The binder covers a largely helical surface of its target, a Selenoprotein F/M domain-containing protein from Babesia, where nonpolar side chains lie among charged and polar ones. All structures and binding effects described here are computed, not measured in a laboratory.

Target sequence, possibly one domain of the protein: MRSNAAKRIDRMLTFRPMPLNQLKKIEVTYARNNECVSDFVRDLVPLMAYGNKHIVFRTKTVEAEEEEYCALSLNSGSNTTLNLKLYRYPLQILQRILDIAGTEAEDTRNS

Starting binder, 67 residues: SGEEERMKAWLEQMKALAFRRWLERKREAARAAGREVEVSLEEMAAAANEIERRFEGYLEEWRRLRQ

This is the structural model for those sequences.
């Protein structure tokens, strides 16, 4: 009988990542005092980059009075810009990116 | 399945990526130090537990504020 820890590790090692195939580039411009975006850049962006080697990630800090935005460049040539002053929690930003450019989770393969 | 189901699916992916990245960094650090890579099941379980707690915290905050 395998332990619960061994089962969890096995799932993490064998889980197939869901790629952001539609994205070519993600640019994040934010103020250092924006805690939400700072957490997103620190905790989530590195994982997105690790799982999606095809995406070019650019991050840049600016002063608080400057515009804060996330520019998404799609393989189609389309561009979308998120106003980063609108979000309070990092998962809100992730959710919006997924809505715009995420390949649907495992469900698309079950059609 | 709704918005929450999609977020949960993405979080499972992110947790798996976080674990794989953690393990890769352990291997790289060992190689840089000239050591063989050795990560015990106990160490892997502790890392997986920490990752699980972190992302559960993110999900709980996301849920609470949607209500």
């Amino acid at each position: 009988m395998r332990s619960n820890a061994a089962k969890r590790i096995d799932r993490m090692l064998t889980f197939r990542p869901m790629p952001l195939n539609q994205l070519k580039k993600i640019e994040v411009t934010y103020a250092r005092n924006n805690e939400c975006v700072s957490d997103f850049v620190r905790d989530l962006v590195p994982l997105m980059a690790y799982g999606n080697k095809h995406i070019v990630f650019r991050t840049k800090t600016v002063e608080a009075e400057e515009e804060e935005y996330c520019a998404l460049s799609l393989n189609s040539g389309s561009n979308t810009t998120l106003n980063l002053k609108l979000y309070r929690y990092p998962l809100q930003i992730l959710q919006r990116i997924l809505d715009i450019a995420g390949t649907e989770a495992e469900d698309t393969r079950n059609s | 399945s709704g918005e929450e189901e999609r977020m949960k699916a993405w979080l499972e992916q992110m947790k798996a990526l976080a674990f794989r990245r953690w393990l890769e960094r352990k291997r790289e650090a060992a190689r840089a130090a000239g050591r063989e890579v050795e990560v015990s099941l106990e160490e892997m379980a502790a890392a997986a537990n920490e990752i699980e707690r972190r992302f559960e915290g993110y999900l709980e905050e996301w849920r609470r504020l949607r209500q």

The binder's first helix runs past target residues I9, M12, L13, M18, L47 and Y50, and its second meets R8, D43, Y89 and L91. Each step mutates the parent, the best design so far. Mutations come in pairs, so neither can be judged alone. Below, bare position numbers refer to the binder, and residues written like Y50 belong to the target.

In step 1, the complex formed with the binder bearing R to Y at position 21 and L to F at position 23 is predicted to be looser than with the parent. In the parent, the arginine lies against Y50 and the leucine only grazes L13. Two rigid rings may fit poorly here, but the variant has no reliable placement to inspect.

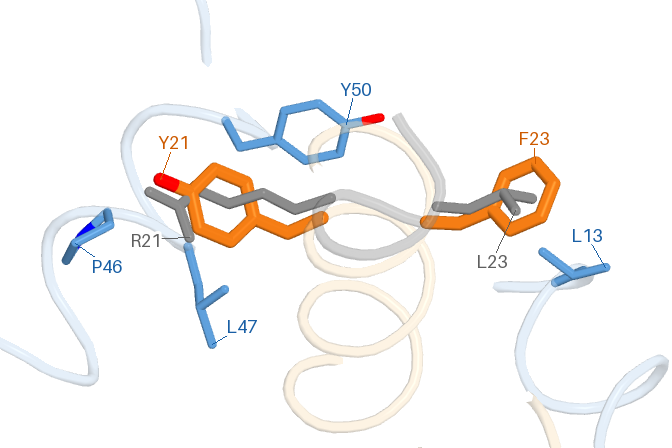
R to Y at 21 and L to F at 23 near target L13, P46, L47 and Y50, with old side chains gray, new ones orange and target residues blue. Here and below, any dashes link polar atoms that lie close in one sampled model; only those that persist from model to model count as bonds in the text.

In step 2, the variant with E to D at position 3 and L to P at position 17 is predicted to bind far worse. The glutamate hydrogen-bonds to Q95, and the leucine rests on L47, Y50 and G51. The variant's position is uncertain, but proline lacks a backbone NH and plausibly distorts the first helix.

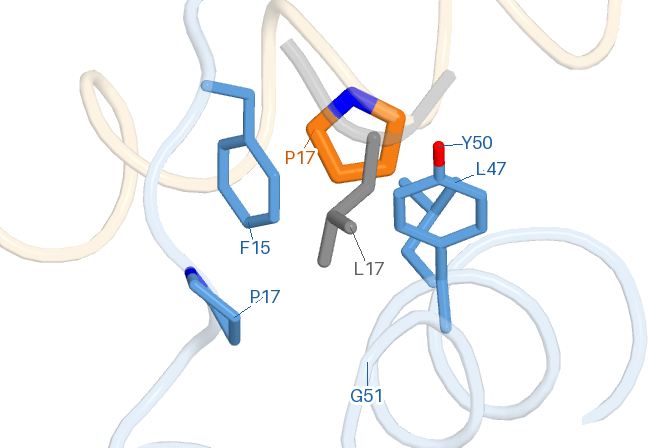
L to P at 17 near target F15, L47, Y50 and G51.

Step 3 changes F to N at position 19 and E to N at position 61: a large predicted impairment. The phenylalanine covers I9, M12 and L13, while the glutamate lies against Y89. No dependable complex emerges, perhaps because a small polar amide cannot replace a ring on that nonpolar patch.

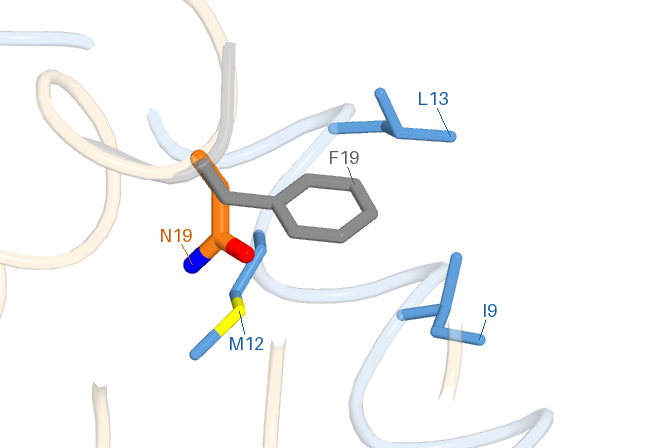
F to N at 19, overlaid on the parent's pose, with target I9, M12 and L13.

With M to R at position 7 and A to E at position 48, step 4 yields a complex expected to be far looser. The methionine contacts L91 and Q95, and the alanine sits against M12. The new arrangement is unresolved, though placing charges against these partly or wholly nonpolar neighbors is probably costly.

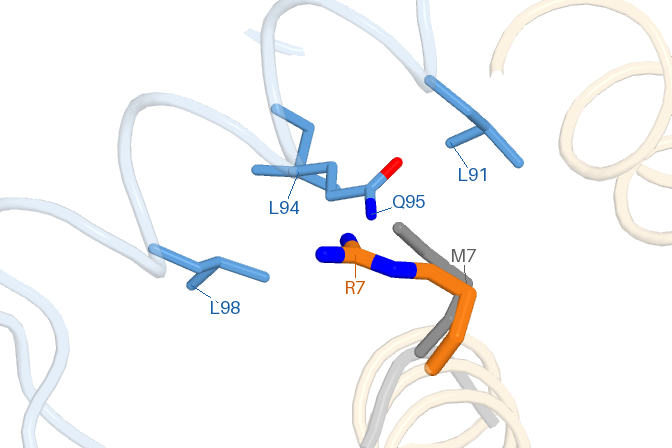
M to R at 7, overlaid on the parent's pose, with target L91, L94, Q95 and L98.

The step 5 variant, with A to M at position 18 and F to V at position 19, is predicted to bind far worse and cannot be placed reliably. Methionine may crowd L47, which the alanine already touches. Valine is nonpolar but may be too short to span I9, M12 and L13.

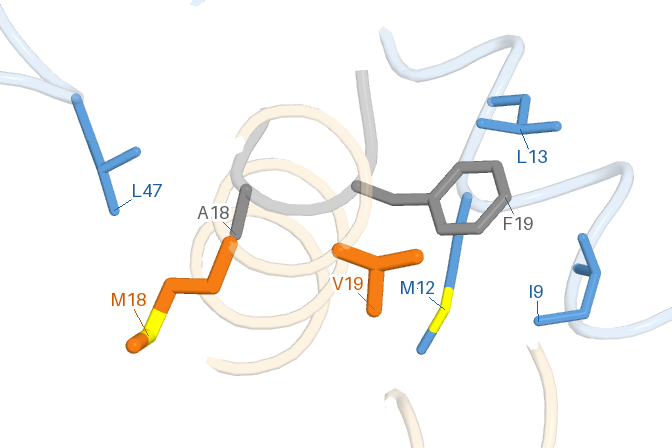
A to M at 18 and F to V at 19 with target I9, M12, L13 and L47.

Step 6 changes R to M at position 21 and A to M at position 48: a predicted impairment. The parent's residues meet Y50 and M12 respectively, and the variant's contacts are uncertain. Both replacements for alanine 48 are larger, so space beside M12 may be limited.

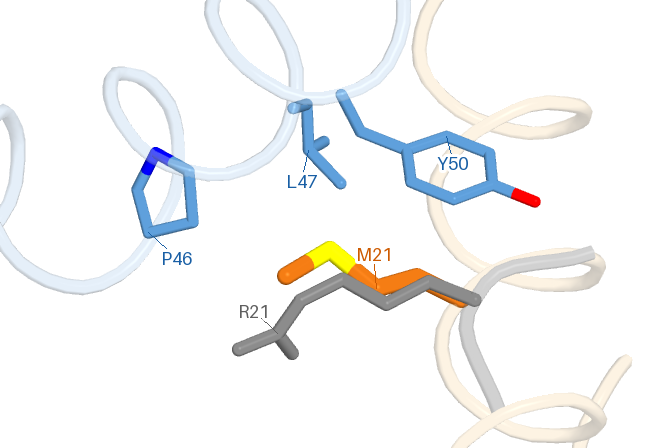
R to M at 21 near target P46, L47 and Y50.

In step 7, the complex bearing E to R at position 24 and E to K at position 61 is modelled as looser. The new residues still touch Y50 and Y89 respectively, and leucine 41 gains contact with A6. However, position 24 loses its hydrogen bond to Y50, a possible cost of replacing an acceptor with a donor.

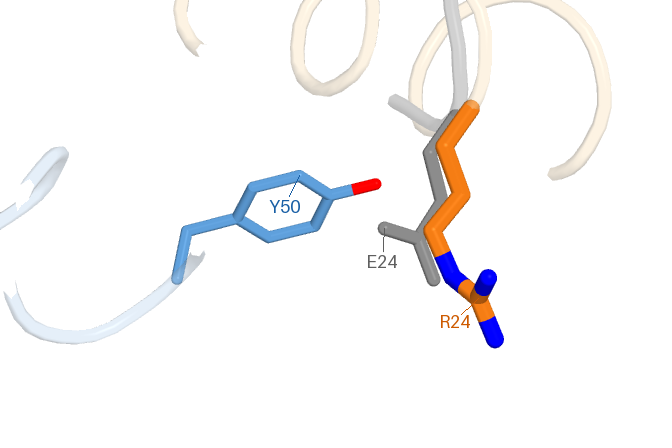
E to R at 24 beside target Y50.

The step 8 variant, with W to V at position 10 and R to Q at position 20, is predicted to bind better and becomes the parent. Valine keeps the tryptophan's contact with L98 but gives up M18 and L20. Glutamine retains a hydrogen bond to the backbone of M12, losing those to L13 and F15 and the packing against L13 and Y50. Elsewhere, glutamate 12 pairs with R11, methionine 14 reaches M18 and lysine 15 meets M12. The smaller side chains may let the helix settle differently.

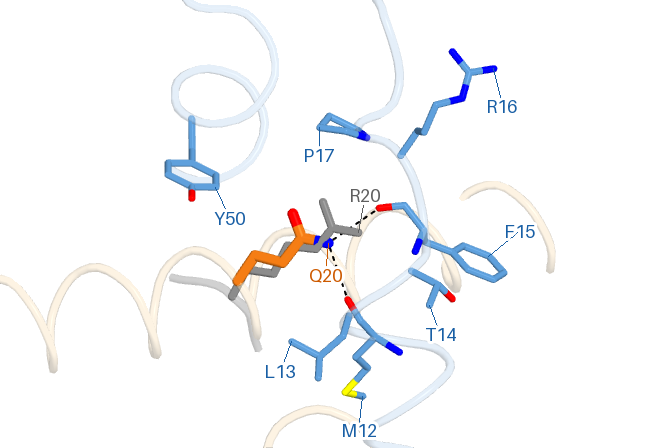
R to Q at 20 with target residues M12 through P17 and Y50.

Step 9 changes M to D at position 14 and L to F at position 17: a large predicted impairment, with no trustworthy placement. The methionine sits among M18, L44 and L47, where a carboxylate would probably be poorly solvated. Phenylalanine may also be too bulky for the leucine's place beside L47, Y50 and G51.

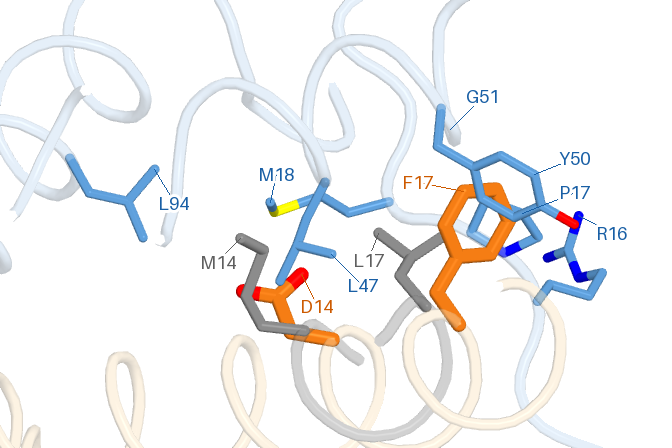
M to D at 14 and L to F at 17, overlaid on the parent's pose, near target M18, L47, Y50 and L94.

With L to G at position 17 and A to P at position 45, the step 10 complex is expected to be far looser. Glycine only brushes F15, L47 and Y50, although proline gains firmer contact with I9. Lost packing is a plausible cause, and both new residues also tend to destabilize helices.

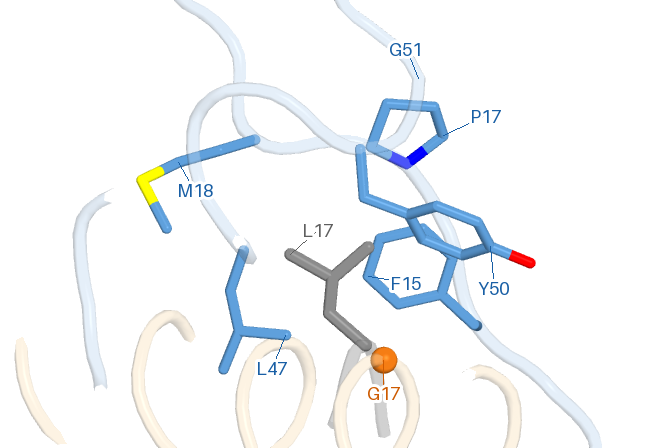
L to G at 17 near target F15, L47, Y50 and G51.

The step 11 variant, with A to V at position 16 and E to Y at position 61, is predicted to bind far worse. Position 16 shifts from M12 to F15, while the tyrosine stays against Y89. The hydrogen bond to Q95 from position 3, the salt bridge to R11 and the contact of lysine 15 with M12 disappear. Branched valine may displace the first helix.

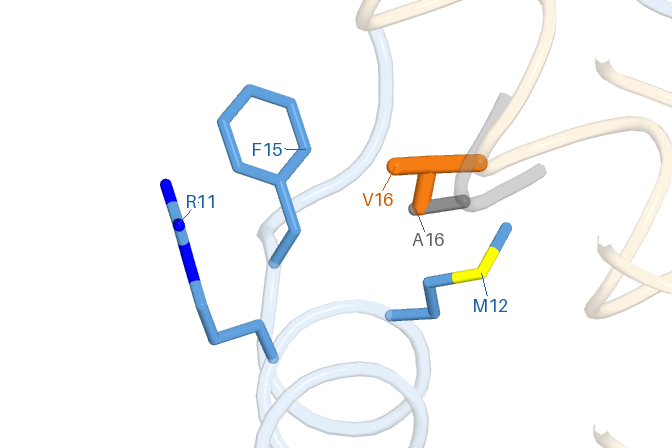
A to V at 16 with target R11, M12 and F15.

Step 12 changes A to M at position 16 and R to K at position 21: a predicted impairment. Methionine adds R11, F15 and P17 to the alanine's contact with M12, and lysine remains against Y50. Positions 10 and 41 also gain contacts, but leucine 17 leaves Y50 and positions 15 and 48 lose packing. As with valine, extra bulk at 16 may disturb its neighbors.

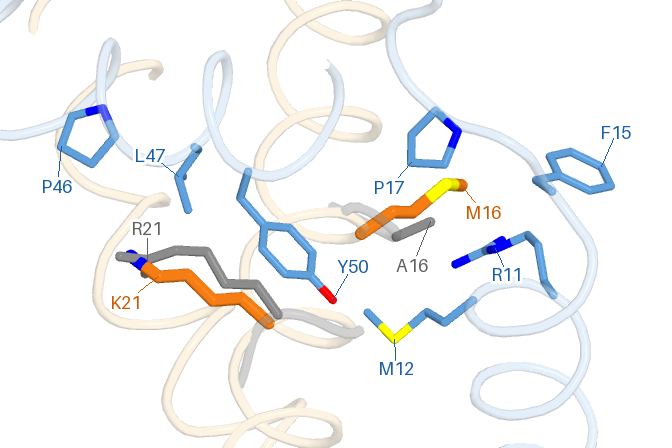
A to M at 16 and R to K at 21 near target R11, M12, F15, P17 and Y50.

In step 13, the complex bearing L to Y at position 59 and E to Q at position 61 is predicted to be far tighter, and both mutations are carried forward. Position 59 still only grazes L91, and position 61 still lies against Y89. Tyrosine 58 gains contact with D39 and tryptophan 62 with Q92, but these modest changes do not explain the size of the effect.

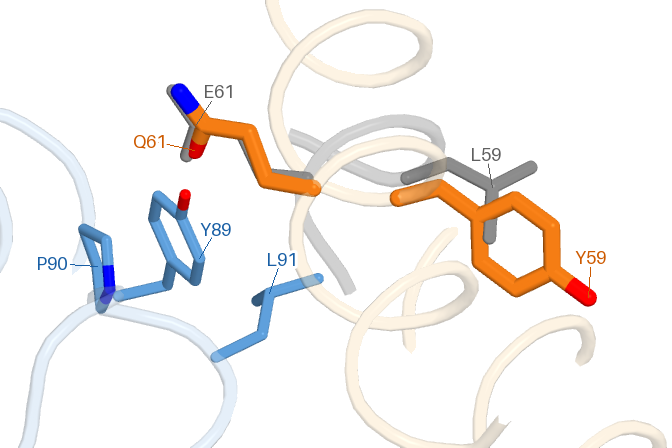
L to Y at 59 and E to Q at 61 with target Y89, P90 and L91.

The step 14 variant, with E to R at position 3 and Y to R at position 59, is expected to bind worse. Arginine 3 trades the hydrogen bond to Q95 for a salt bridge with D99, while position 59 remains at the margin of L91. Methionine 7 moves from L91 to L94, and arginine 54 loses its salt bridge with D43, which may offset the new charge pair.

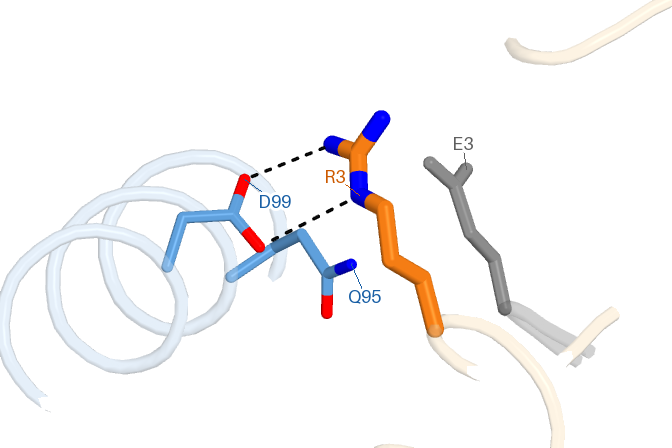
E to R at 3 with target Q95 and D99.

Step 15 changes M to L at position 14 and F to Y at position 55: a predicted improvement, giving a new parent. Leucine keeps M18, L44 and L47 and adds L94. Tyrosine preserves the ring's packing against L44 and L47, and also touches D43 and hydrogen-bonds to its backbone. Both seem to extend an existing fit, although positions 11, 15 and 17 each shed a contact.

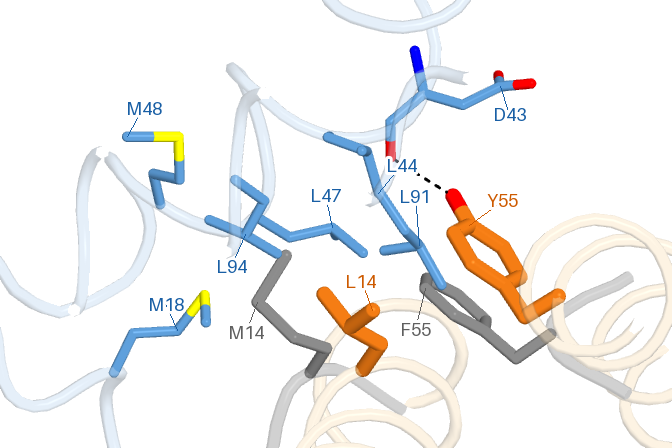
M to L at 14 and F to Y at 55 near target M18, D43, L44, L47 and L94.

With A to K at position 45 and W to L at position 62, the step 16 complex is modelled as far looser. Lysine reaches A5, but leucine keeps only L91, losing the tryptophan's contacts with Q92 and Q95, hydrogen bond included. Tyrosine 55 also loses its backbone hydrogen bond. The indole's breadth and NH group are probably hard to replace.

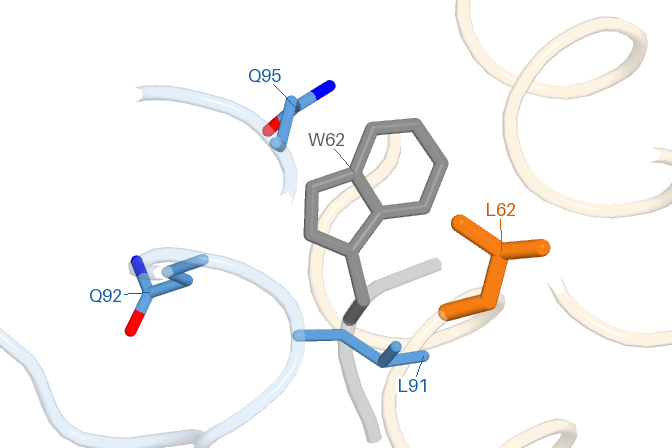
W to L at 62 with target L91, Q92 and Q95.

The step 17 variant, with M to V at position 44 and E to Y at position 52, is predicted to bind about the same, so the parent stays. The methionine's contact with I9 and the glutamate's salt bridge with R8 vanish, and neither replacement touches the target consistently. Phenylalanine 19 also leaves I9, and glutamate 24 loses its hydrogen bond to Y50. The contacts do not explain why these losses are tolerated.

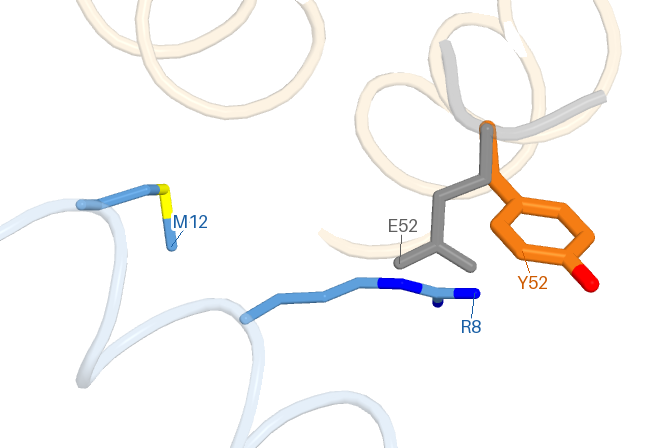
E to Y at 52 near target R8 and M12.

Step 18 changes F to R at position 19 and L to P at position 23: a large predicted impairment. Neither new residue maintains contact with the target, and glutamine 13 loses its hydrogen bonds to the backbone of R16 and P17. Arginine is probably ill suited to the patch formed by I9, M12 and L13, and proline may bend the helix.

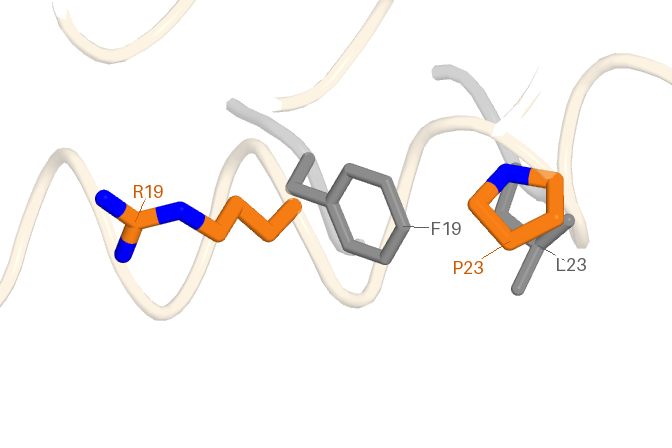
F to R at 19 and L to P at 23, with the parent overlaid on the variant's pose and no target residues drawn.

In step 19, the complex bearing V to T at position 10 and N to D at position 49 is predicted to be about as tight as with the parent, which is retained. Threonine only skims M18, L94 and L98, where valine packed against L98. Aspartate turns a hydrogen bond with R8 into a salt bridge, while arginine 6 loses its salt bridge with D99. These changes may roughly cancel.

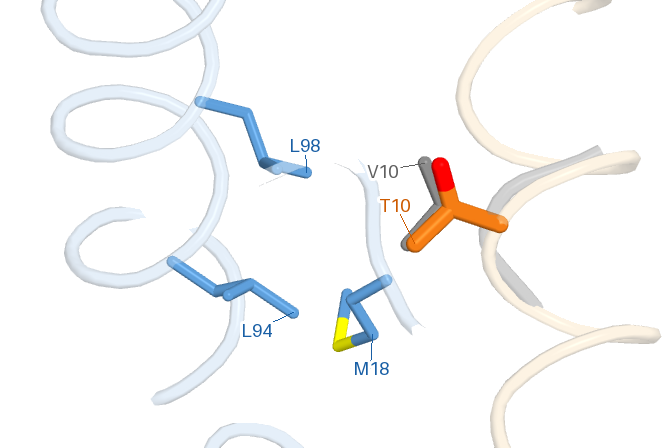
V to T at 10 with target M18, L94 and L98.

The best design is the step 15 variant, which has a confidently modelled interface and is predicted to bind far better than the start. It carries valine 10, leucine 14, glutamine 20, tyrosine 55, tyrosine 59 and glutamine 61.

Final binder: SGEEERMKAVLEQLKALAFQRWLERKREAARAAGREVEVSLEEMAAAANEIERRYEGYYEQWRRLRQ

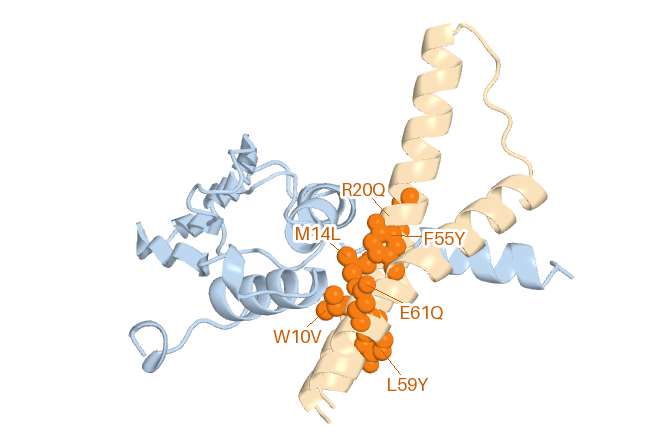
The final complex, with the target pale blue, the binder pale orange and side chains that differ from the start as orange spheres.

The predictions favor a closely fitted nonpolar core: leucine 14 among M18, L44, L47 and L94, leucine 17 against L47 and Y50, and phenylalanine 19 across I9, M12 and L13. Methionine suits position 7 beside L91, and alanine suits positions 16, 18 and 48. On the second helix, they favor aromatic residues that also hydrogen-bond, with tyrosines 55 and 58 at D43 and tryptophan 62 at Q95. The preferred designs also have a compact residue at 10, glutamine at 20 and 61, and tyrosine at 59, although no single contribution is isolated.

The predictions disfavor charge at 7, 14, 19 and 48, extra bulk in place of the three alanines, smaller side chains at 17, 19 and 62, and proline within either helix. Added contacts or salt bridges at the rim do not by themselves bring a predicted gain.